# Minibinder against a phosphate ABC transporter substrate-binding protein

The starting design is an 80-residue, three-helix minibinder rich in acidic residues, and it has no reliably predicted position on its target, a phosphate ABC transporter substrate-binding protein from unclassified Gammaproteobacteria. All structures and outcomes here come from structure prediction, and none has been tested in the lab.

Target sequence: MLSMLFMMSVFSVVLAEPDEEDTFYIIVNKNNSIETITIGQLSRVFTKKTKKFDNGVAALPIAQRASRSVTQLFNLRVLKKNAKQLKYYWSRKMFSGSSKPPKALSSDMEVEKFVASLQNAIGYVSQLPTSTQVKVLTVEP

Starting binder: QNEFDDDDEDDEDEEFLAELMNSGAFIKLMRKIYELMRELEAASSGSSDDAEDIEDRIEMLLDLFEDLLEEMERRRAEAQ

Structure prediction before any mutation:
Amino acid sequence: MLSMLFMMSVFSVVLAEPDEEDTFYIIVNKNNSIETITIGQLSRVFTKKTKKFDNGVAALPIAQRASRSVTQLFNLRVLKKNAKQLKYYWSRKMFSGSSKPPKALSSDMEVEKFVASLQNAIGYVSQLPTSTQVKVLTVEP
Amino acid sequence: QNEFDDDDEDDEDEEFLAELMNSGAFIKLMRKIYELMRELEAASSGSSDDAEDIEDRIEMLLDLFEDLLEEMERRRAEAQ
């Protein structure tokens, strides 16, 4: 009888849903005039290759600690750097005296608080923000 | 410019490490770490946010120091 073979073949499907924890949101102060940002612009700001958004407004990047999974995801997706590459990048900048790594905070909530208090701050978080004093940017490729 | 190829960054990292090995950067690196440890001591009596930032920078430079030591050991082993 072939019915047992049909049932075995049907149950081989594994549910594979994208994990929402594998994402990040870019937040700025609600009073910041930008609404969108490209991956390239994000990379230039967070590596301090620029001190301004493309519209000329000053940009203050706020990171999270390297041990946070959202930080590792951001670094890979936006900066295209793993932890070793980023260590060497910032070491070069610090030895030359040209810049320091962005201030690193310990949680989404601390980033939301910091961004809420500084008009020119930009940060990343692992979940949609709860504060009405920040807004989420549309990220373009 | 390196618009679509991330593999070139590993070569830049190896060149940077080699440049540090050849430039006597161990002394400069140790001096920088010492300066940050002094700043951390001063910050620990004050704001915890500043202390955490300084700790992160110290940790980053200590990791680099370990990489330099490992590379030095690797080169010494290859020379024998």

Each trial edits the best design so far and is compared with it. Edits always refer to binder residues.

Trial 1. L17F/L29F/D63A puts aromatic rings in helices 1 and 2 and removes a negative charge from helix 3. With the starting design unplaced, the old residues have no known partners. Predicted affinity is lower. The variant also fails to settle on the target, so contacts cannot explain the loss.

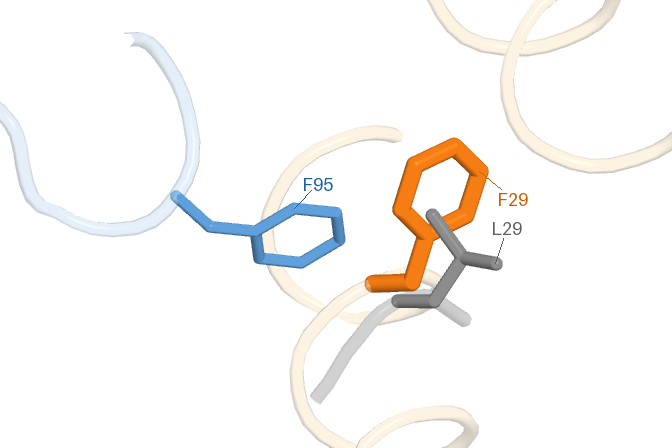
L29F near target F95, with the old side chain in gray, the new one in orange and target residues in blue. In every panel, a dashed line is a polar contact in that particular model; only those that persist from model to model count as bonds in the text.

Trial 2. F16Y/M60E/D63H adds a hydroxyl to a ring in helix 1 and, in helix 3, replaces a methionine with an acid and an acid with histidine. None of the old side chains has an established contact. The combination is predicted to be deleterious. Placement stays uncertain, and no single edit can be blamed.

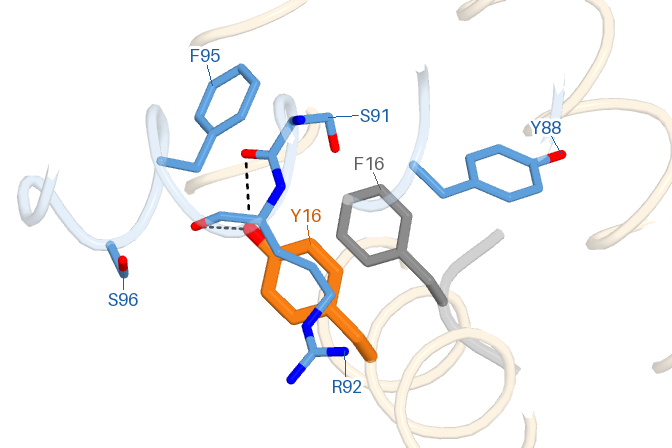
F16Y with target Y88, S91, R92, F95 and S96.

Trial 3. D53M/D56E changes neighboring aspartates on helix 3, whose partners are unknown, making one hydrophobic and lengthening the other. Predicted affinity drops. There is no dependable model of the complex to show why.

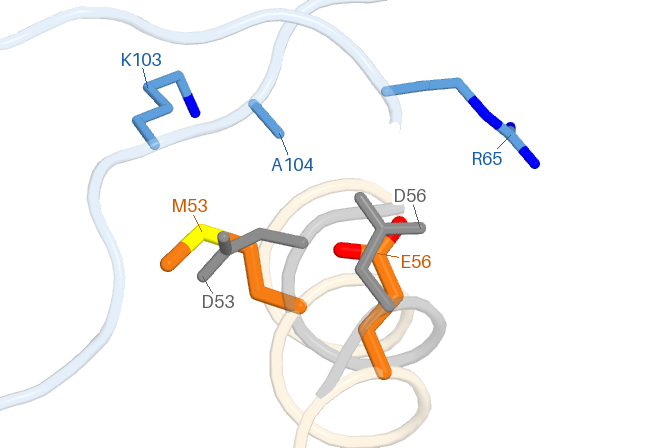
D53M/D56E beside target R65, K103 and A104.

Trial 4. D67Y replaces a short acid farther along helix 3, also without a known partner, with a large aromatic residue. The edit is predicted to be deleterious. As the only change, it suggests that aspartate suits this position better than tyrosine, although the binding geometry remains unresolved.

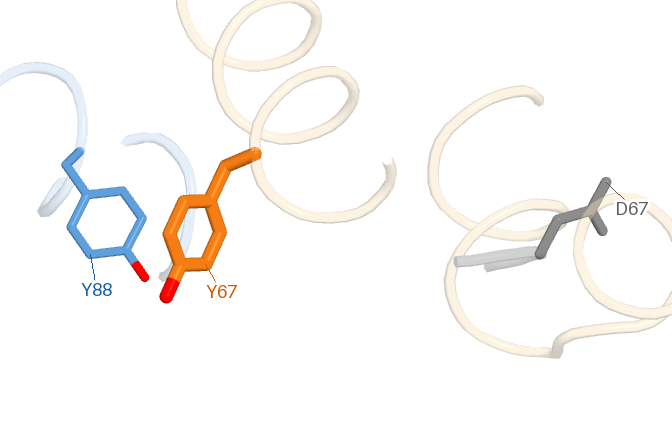
D67Y near target Y88, with the old binder laid onto the new pose.

Trial 5. F16L/M60F removes a ring from helix 1 and adds one to helix 3, at positions with no defined contacts. Predicted affinity is lower. Both positions remain hydrophobic, so shape may matter, but the variant is too poorly placed to tell.

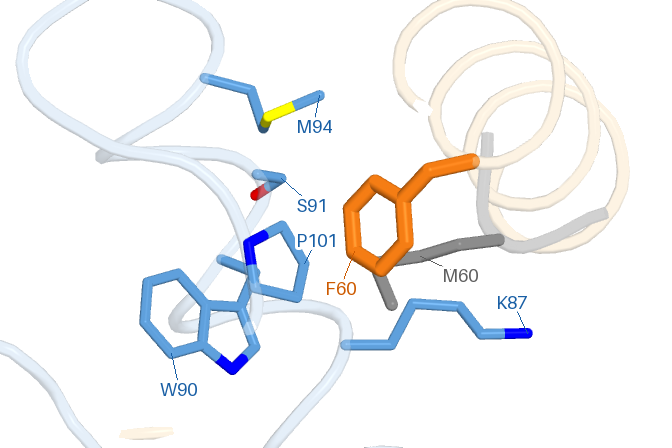
M60F among target K87, W90, S91, M94 and P101.

Trial 6. F16W/L17I enlarges the ring at 16 and moves the side-chain branch at 17 closer to the backbone. Neither old residue has an assigned partner. The pair is predicted to be neutral. This variant does take up a defined position, with W16 against Y88, S91, R92 and F95 of a target helix and I17 against target Y88. These contacts bring no clear predicted gain, and the starting design is kept.

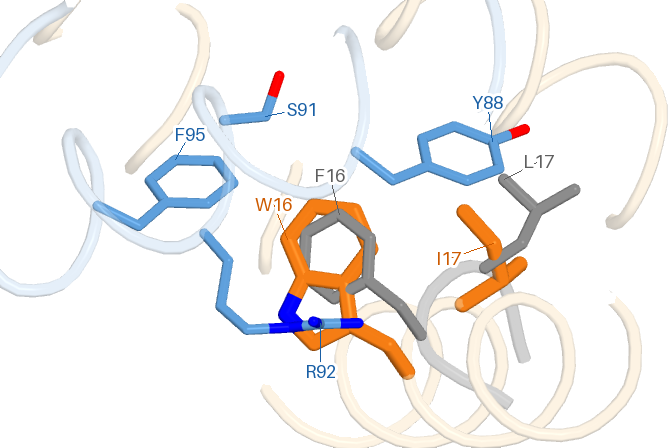
F16W/L17I with target Y88, S91, R92 and F95.

Trial 7. E52K/M60L reverses a charge on helix 3 and swaps a flexible methionine for a branched leucine, again where contacts are unknown. Predicted affinity is about the same. The variant finds no clear site, and the edits are dropped.

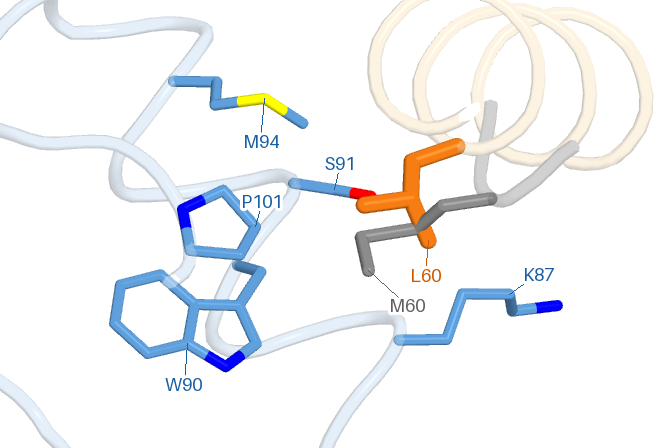
M60L near target K87, W90, S91, M94 and P101.

Trial 8. L20Q/D63I makes a helix 1 position polar and a helix 3 position hydrophobic. What the old residues touch is undetermined. The edits are predicted to be neutral and are set aside. Without a trustworthy placement, it is unclear whether both are tolerated or their effects cancel.

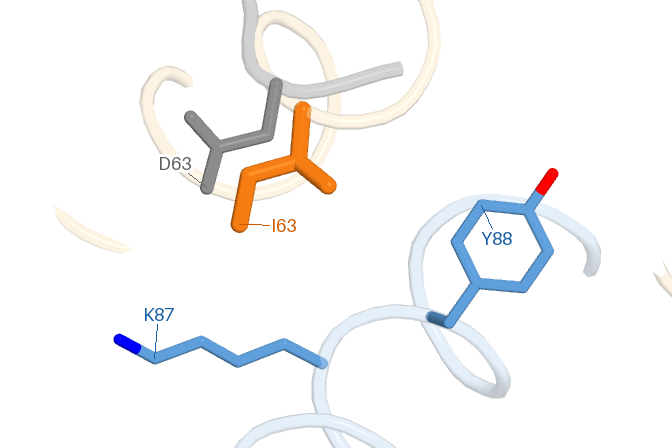
D63I near target K87 and Y88, with the old binder laid onto the new pose.

Trial 9. E9D/L64M shortens an acid in helix 1 and replaces a helix 3 leucine with a longer, unbranched side chain. Neither old residue has an identified partner. Conservative as they are, the edits lower predicted affinity. The complex remains ill-defined and offers no explanation.

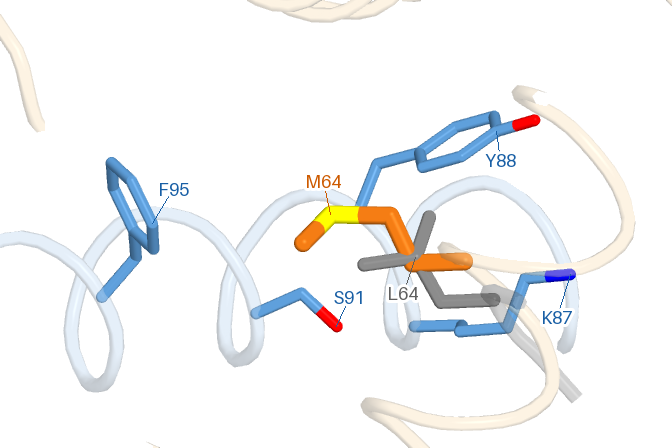
L64M with target K87, Y88, S91 and F95.

Trial 10. D13R/D56E/L64Q reverses a charge in helix 1 and, in helix 3, lengthens an acid and makes a leucine polar, all at positions without known contacts. The set is predicted to be deleterious. No firm placement emerges. D56E is shared with trial 3, but it has company both times, so its own effect is unknown.

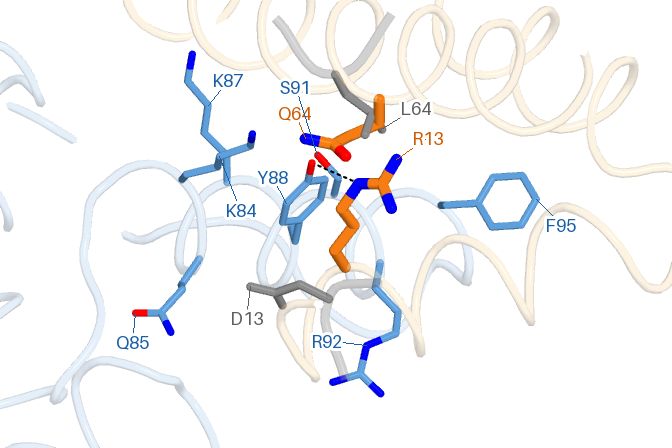
D13R/L64Q with target K84, Q85, K87, Y88, S91, R92 and F95.

Trial 11. E12M exchanges an acid in helix 1, its partner undetermined, for a hydrophobic residue of similar length. Predicted affinity falls. Methionine appears to suit this position less well than glutamate, for reasons the uncertain model does not reveal. The starting design remains the best design so far.

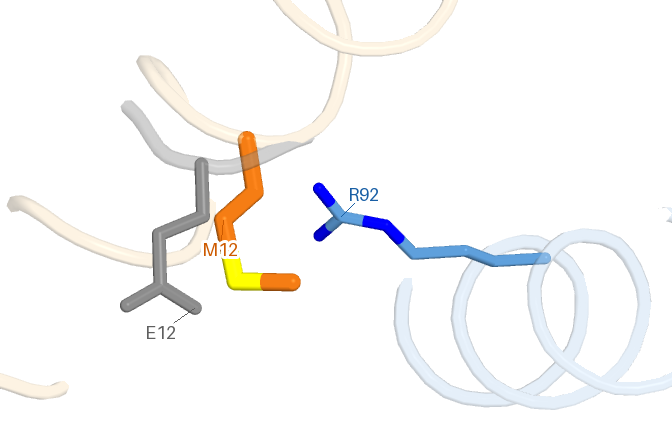
E12M beside target R92.

Trial 12. K32M replaces a lysine in helix 2, which has no known contact, with an uncharged side chain of similar shape. Predicted affinity is higher. The binder now has a defined position, with M32 resting against target F95. Methionine probably makes a better neighbor for that aromatic ring than lysine, whose charged tip is costly to bury. K32M is carried forward.

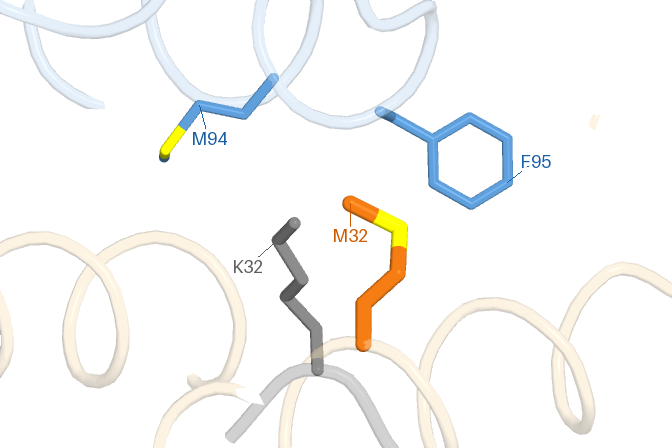
K32M with target M94 and F95.

Trial 13. E12R/D53N changes two acids. E12 in helix 1 forms a salt bridge with target R92, while D53 in helix 3 forms one with target R65 and hydrogen-bonds to the backbone of target A104, in a loop. The pair is predicted to be beneficial. R12 has no persistent contact, and N53 keeps the backbone hydrogen bond and also lies against A104. An amide can donate as well as accept hydrogen bonds, which may suit an exposed backbone. Still, the salt bridges are lost, so the contacts do not fully explain the gain, and neither edit can be credited alone. Both are kept.

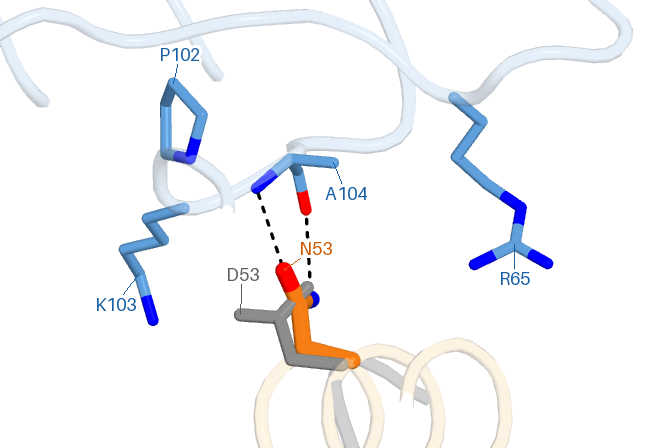
D53N with target R65, P102, K103 and A104.

Trial 14. D49T/R57I/M60N alters one face of helix 3. D49 lies against target L105, near the like-charged E110. R57 rests on target M94, K100 and P101, sharing the charge of K100. M60 covers target M94 and P101 and has a backbone hydrogen bond to target S91. Predicted affinity is lower. The like-charge pairings disappear, but T49 only grazes the target, I57 keeps M94 and P101 without reaching K100, and N60 trades its old partners for target K87. Binder L61 also shifts from target M94 to S91. The loss of hydrophobic cover over M94 may outweigh any relief from repulsion.

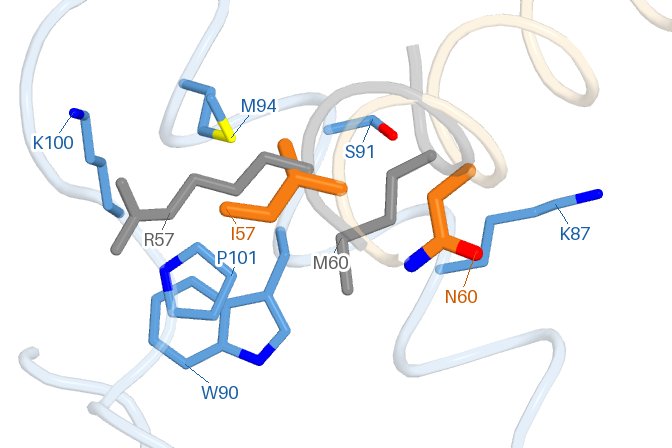
R57I/M60N with target K87, W90, S91, M94, K100 and P101.

Trial 15. L20Y/L64K replaces two leucines: L20 in helix 1 sits against target F95, and L64 in helix 3 lightly brushes target Y88 and S91. Predicted affinity is far lower. The binder no longer holds a defined position. Tyrosine may crowd F95, and lysine may bring an unwelcome charge to an aromatic surface bordered by basic residues, but the two effects cannot be separated.

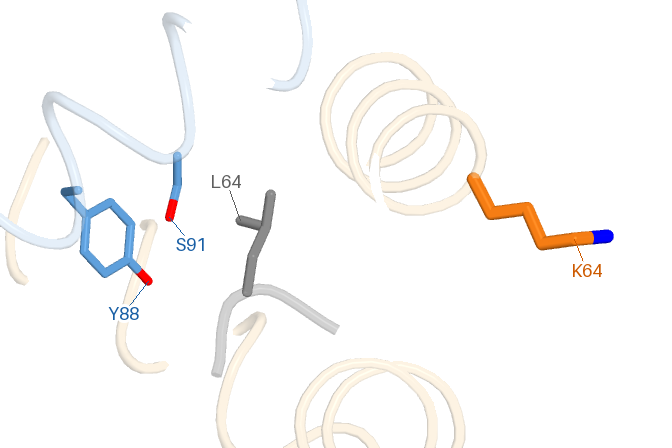
L64K near target Y88 and S91, with the variant laid onto the earlier design's pose.

Trial 16. E9D shortens a helix 1 glutamate that makes only glancing contact with target K81, Q85 and R92. The edit is predicted to be neutral and is not kept. D9 has no lasting partner, while binder L61 picks up target S91. There was probably little interaction at position 9 to lose.

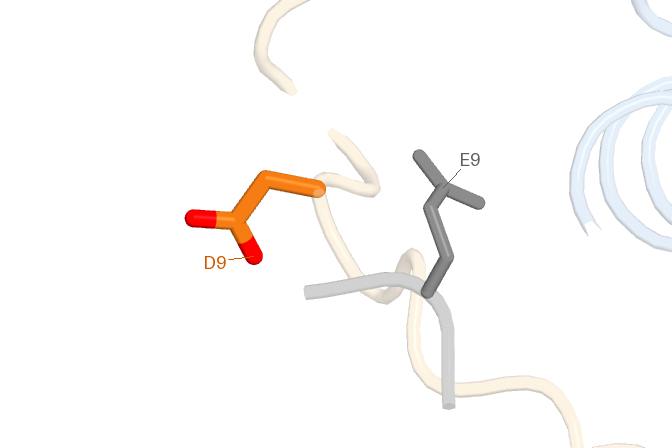
E9D with the old binder laid onto the new pose and no target residue close enough to be drawn.

Trial 17. L29I/M60L edits L29 in helix 2, which touches target F95, and M60, with its contacts to target S91, M94 and P101. Predicted affinity is essentially unchanged. I29 still meets F95, and L60 keeps M94 while exchanging its other partners for target K87. Binder E52 no longer leans on target R65. As in trial 7, leucine seems an adequate substitute at 60, probably because it remains aliphatic and similar in size. The edits are not retained.

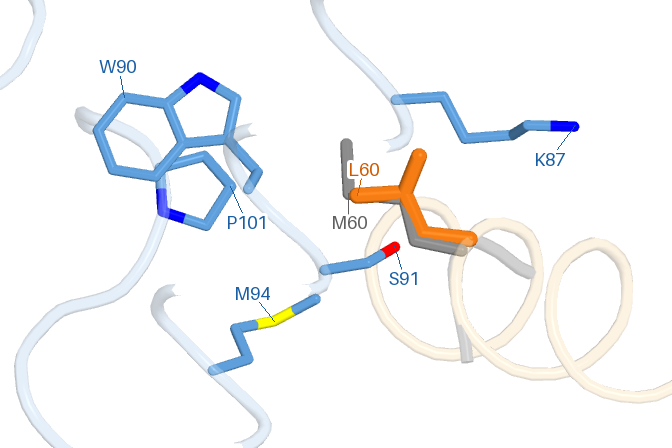
M60L with target K87, W90, S91, M94 and P101.

Trial 18. E9D/L64V shortens two side chains at the margin of contact, E9 near target K81, Q85 and R92, and L64 near target Y88 and S91. Predicted affinity is much higher. D9 forms a salt bridge with K81, and V64 sits against Y88. Elsewhere, binder M60 gains target K87 and L61 gains S91, while A25 loosens from target F95. Since E9D alone is neutral in trial 16, the gain probably comes from L64V, alone or in concert with D9. Compact valine may let helix 3 seat more snugly, consistent with the predicted losses in variants carrying the longer methionine, glutamine or lysine. Both edits go forward.

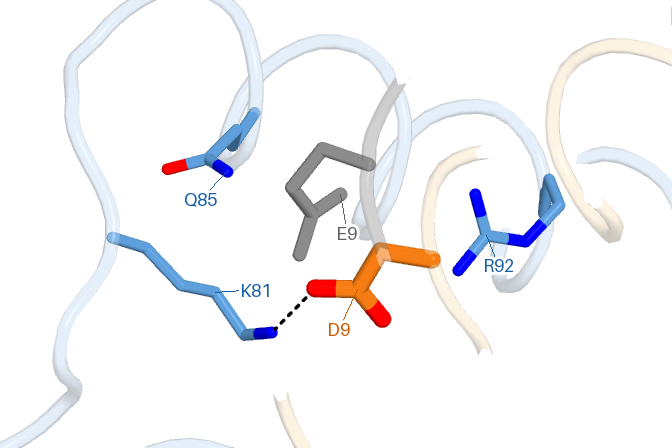
E9D with target K81, Q85 and R92.

Trial 19. A25N/E52Q/D63S introduces neutral polar residues. A25 in helix 2 just reaches target F95. In helix 3, E52 and D63 lie against target R65 and K87, respectively, and form salt bridges with them. The combination is predicted to be beneficial. N25 makes fuller contact with F95, Q52 stays against R65, and S63 keeps its contact with K87, now with a hydrogen bond. Target K87 also gains binder V64 as a neighbor and switches its salt bridging from binder E59 and D63 to D67, while M60 loses its hydrogen bond to target S91 and its contact with P101. Better cover of F95 or the rearrangement around K87 could account for the gain, though no edit is isolated. All three are kept.

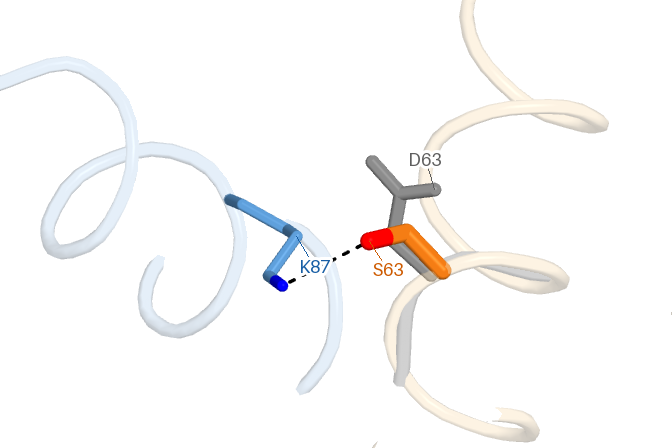
D63S beside target K87.

The best design overall is that of trial 19, carrying E9D/E12R/A25N/K32M/E52Q/D53N/D63S/L64V. Its predicted affinity is far higher than that of the starting design, and its interface is modelled with confidence.

Final binder: QNEFDDDDDDDRDEEFLAELMNSGNFIKLMRMIYELMRELEAASSGSSDDAQNIEDRIEMLLSVFEDLLEEMERRRAEAQ

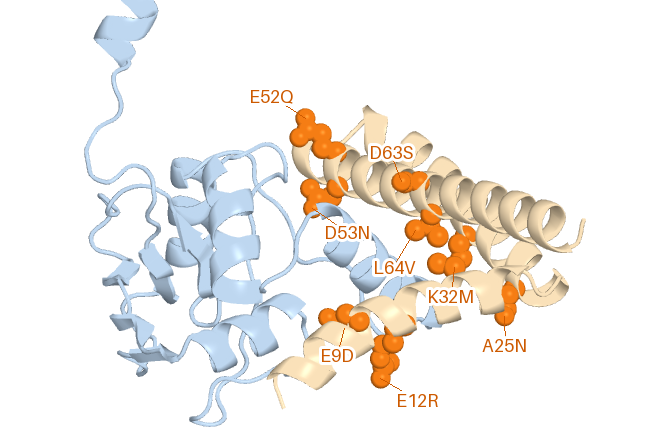
The final complex, with the target in pale blue, the binder in pale orange and side chains that differ from the start as orange spheres.

The predictions favor a binder that covers the target helix bearing Y88, M94 and F95 with well-fitted, mostly hydrophobic side chains. Binder F16 spans target Y88, S91, R92 and F95, with L17 alongside on Y88. L20, N25, K28 and M32 gather around target F95, with K28 hydrogen-bonding to its backbone, while M32, R57, M60 and L61 cover target M94. The best-supported choices are methionine over lysine at 32 and a small, branched hydrophobic residue at 64. At 60, methionine and leucine both appear acceptable.

Around this core, the predictions favor polar partners for a largely basic rim. Binder D9, D13, D50, D56 and D67 pair with target K81, R92, K103, R65 and K87, respectively, and D67 also hydrogen-bonds to target Y88. Not every position here needs an acid: the gains include variants with neutral Q52 against target R65, N53 at the A104 backbone and S63 at K87.

The predictions disfavor methionine at 12 and tyrosine at 67, each tested alone. With less certainty, because they come with other edits, they also disfavor long side chains at 64 and polar or aromatic ones at 60, and they argue against giving up hydrophobic contact merely to relieve a like-charge pairing.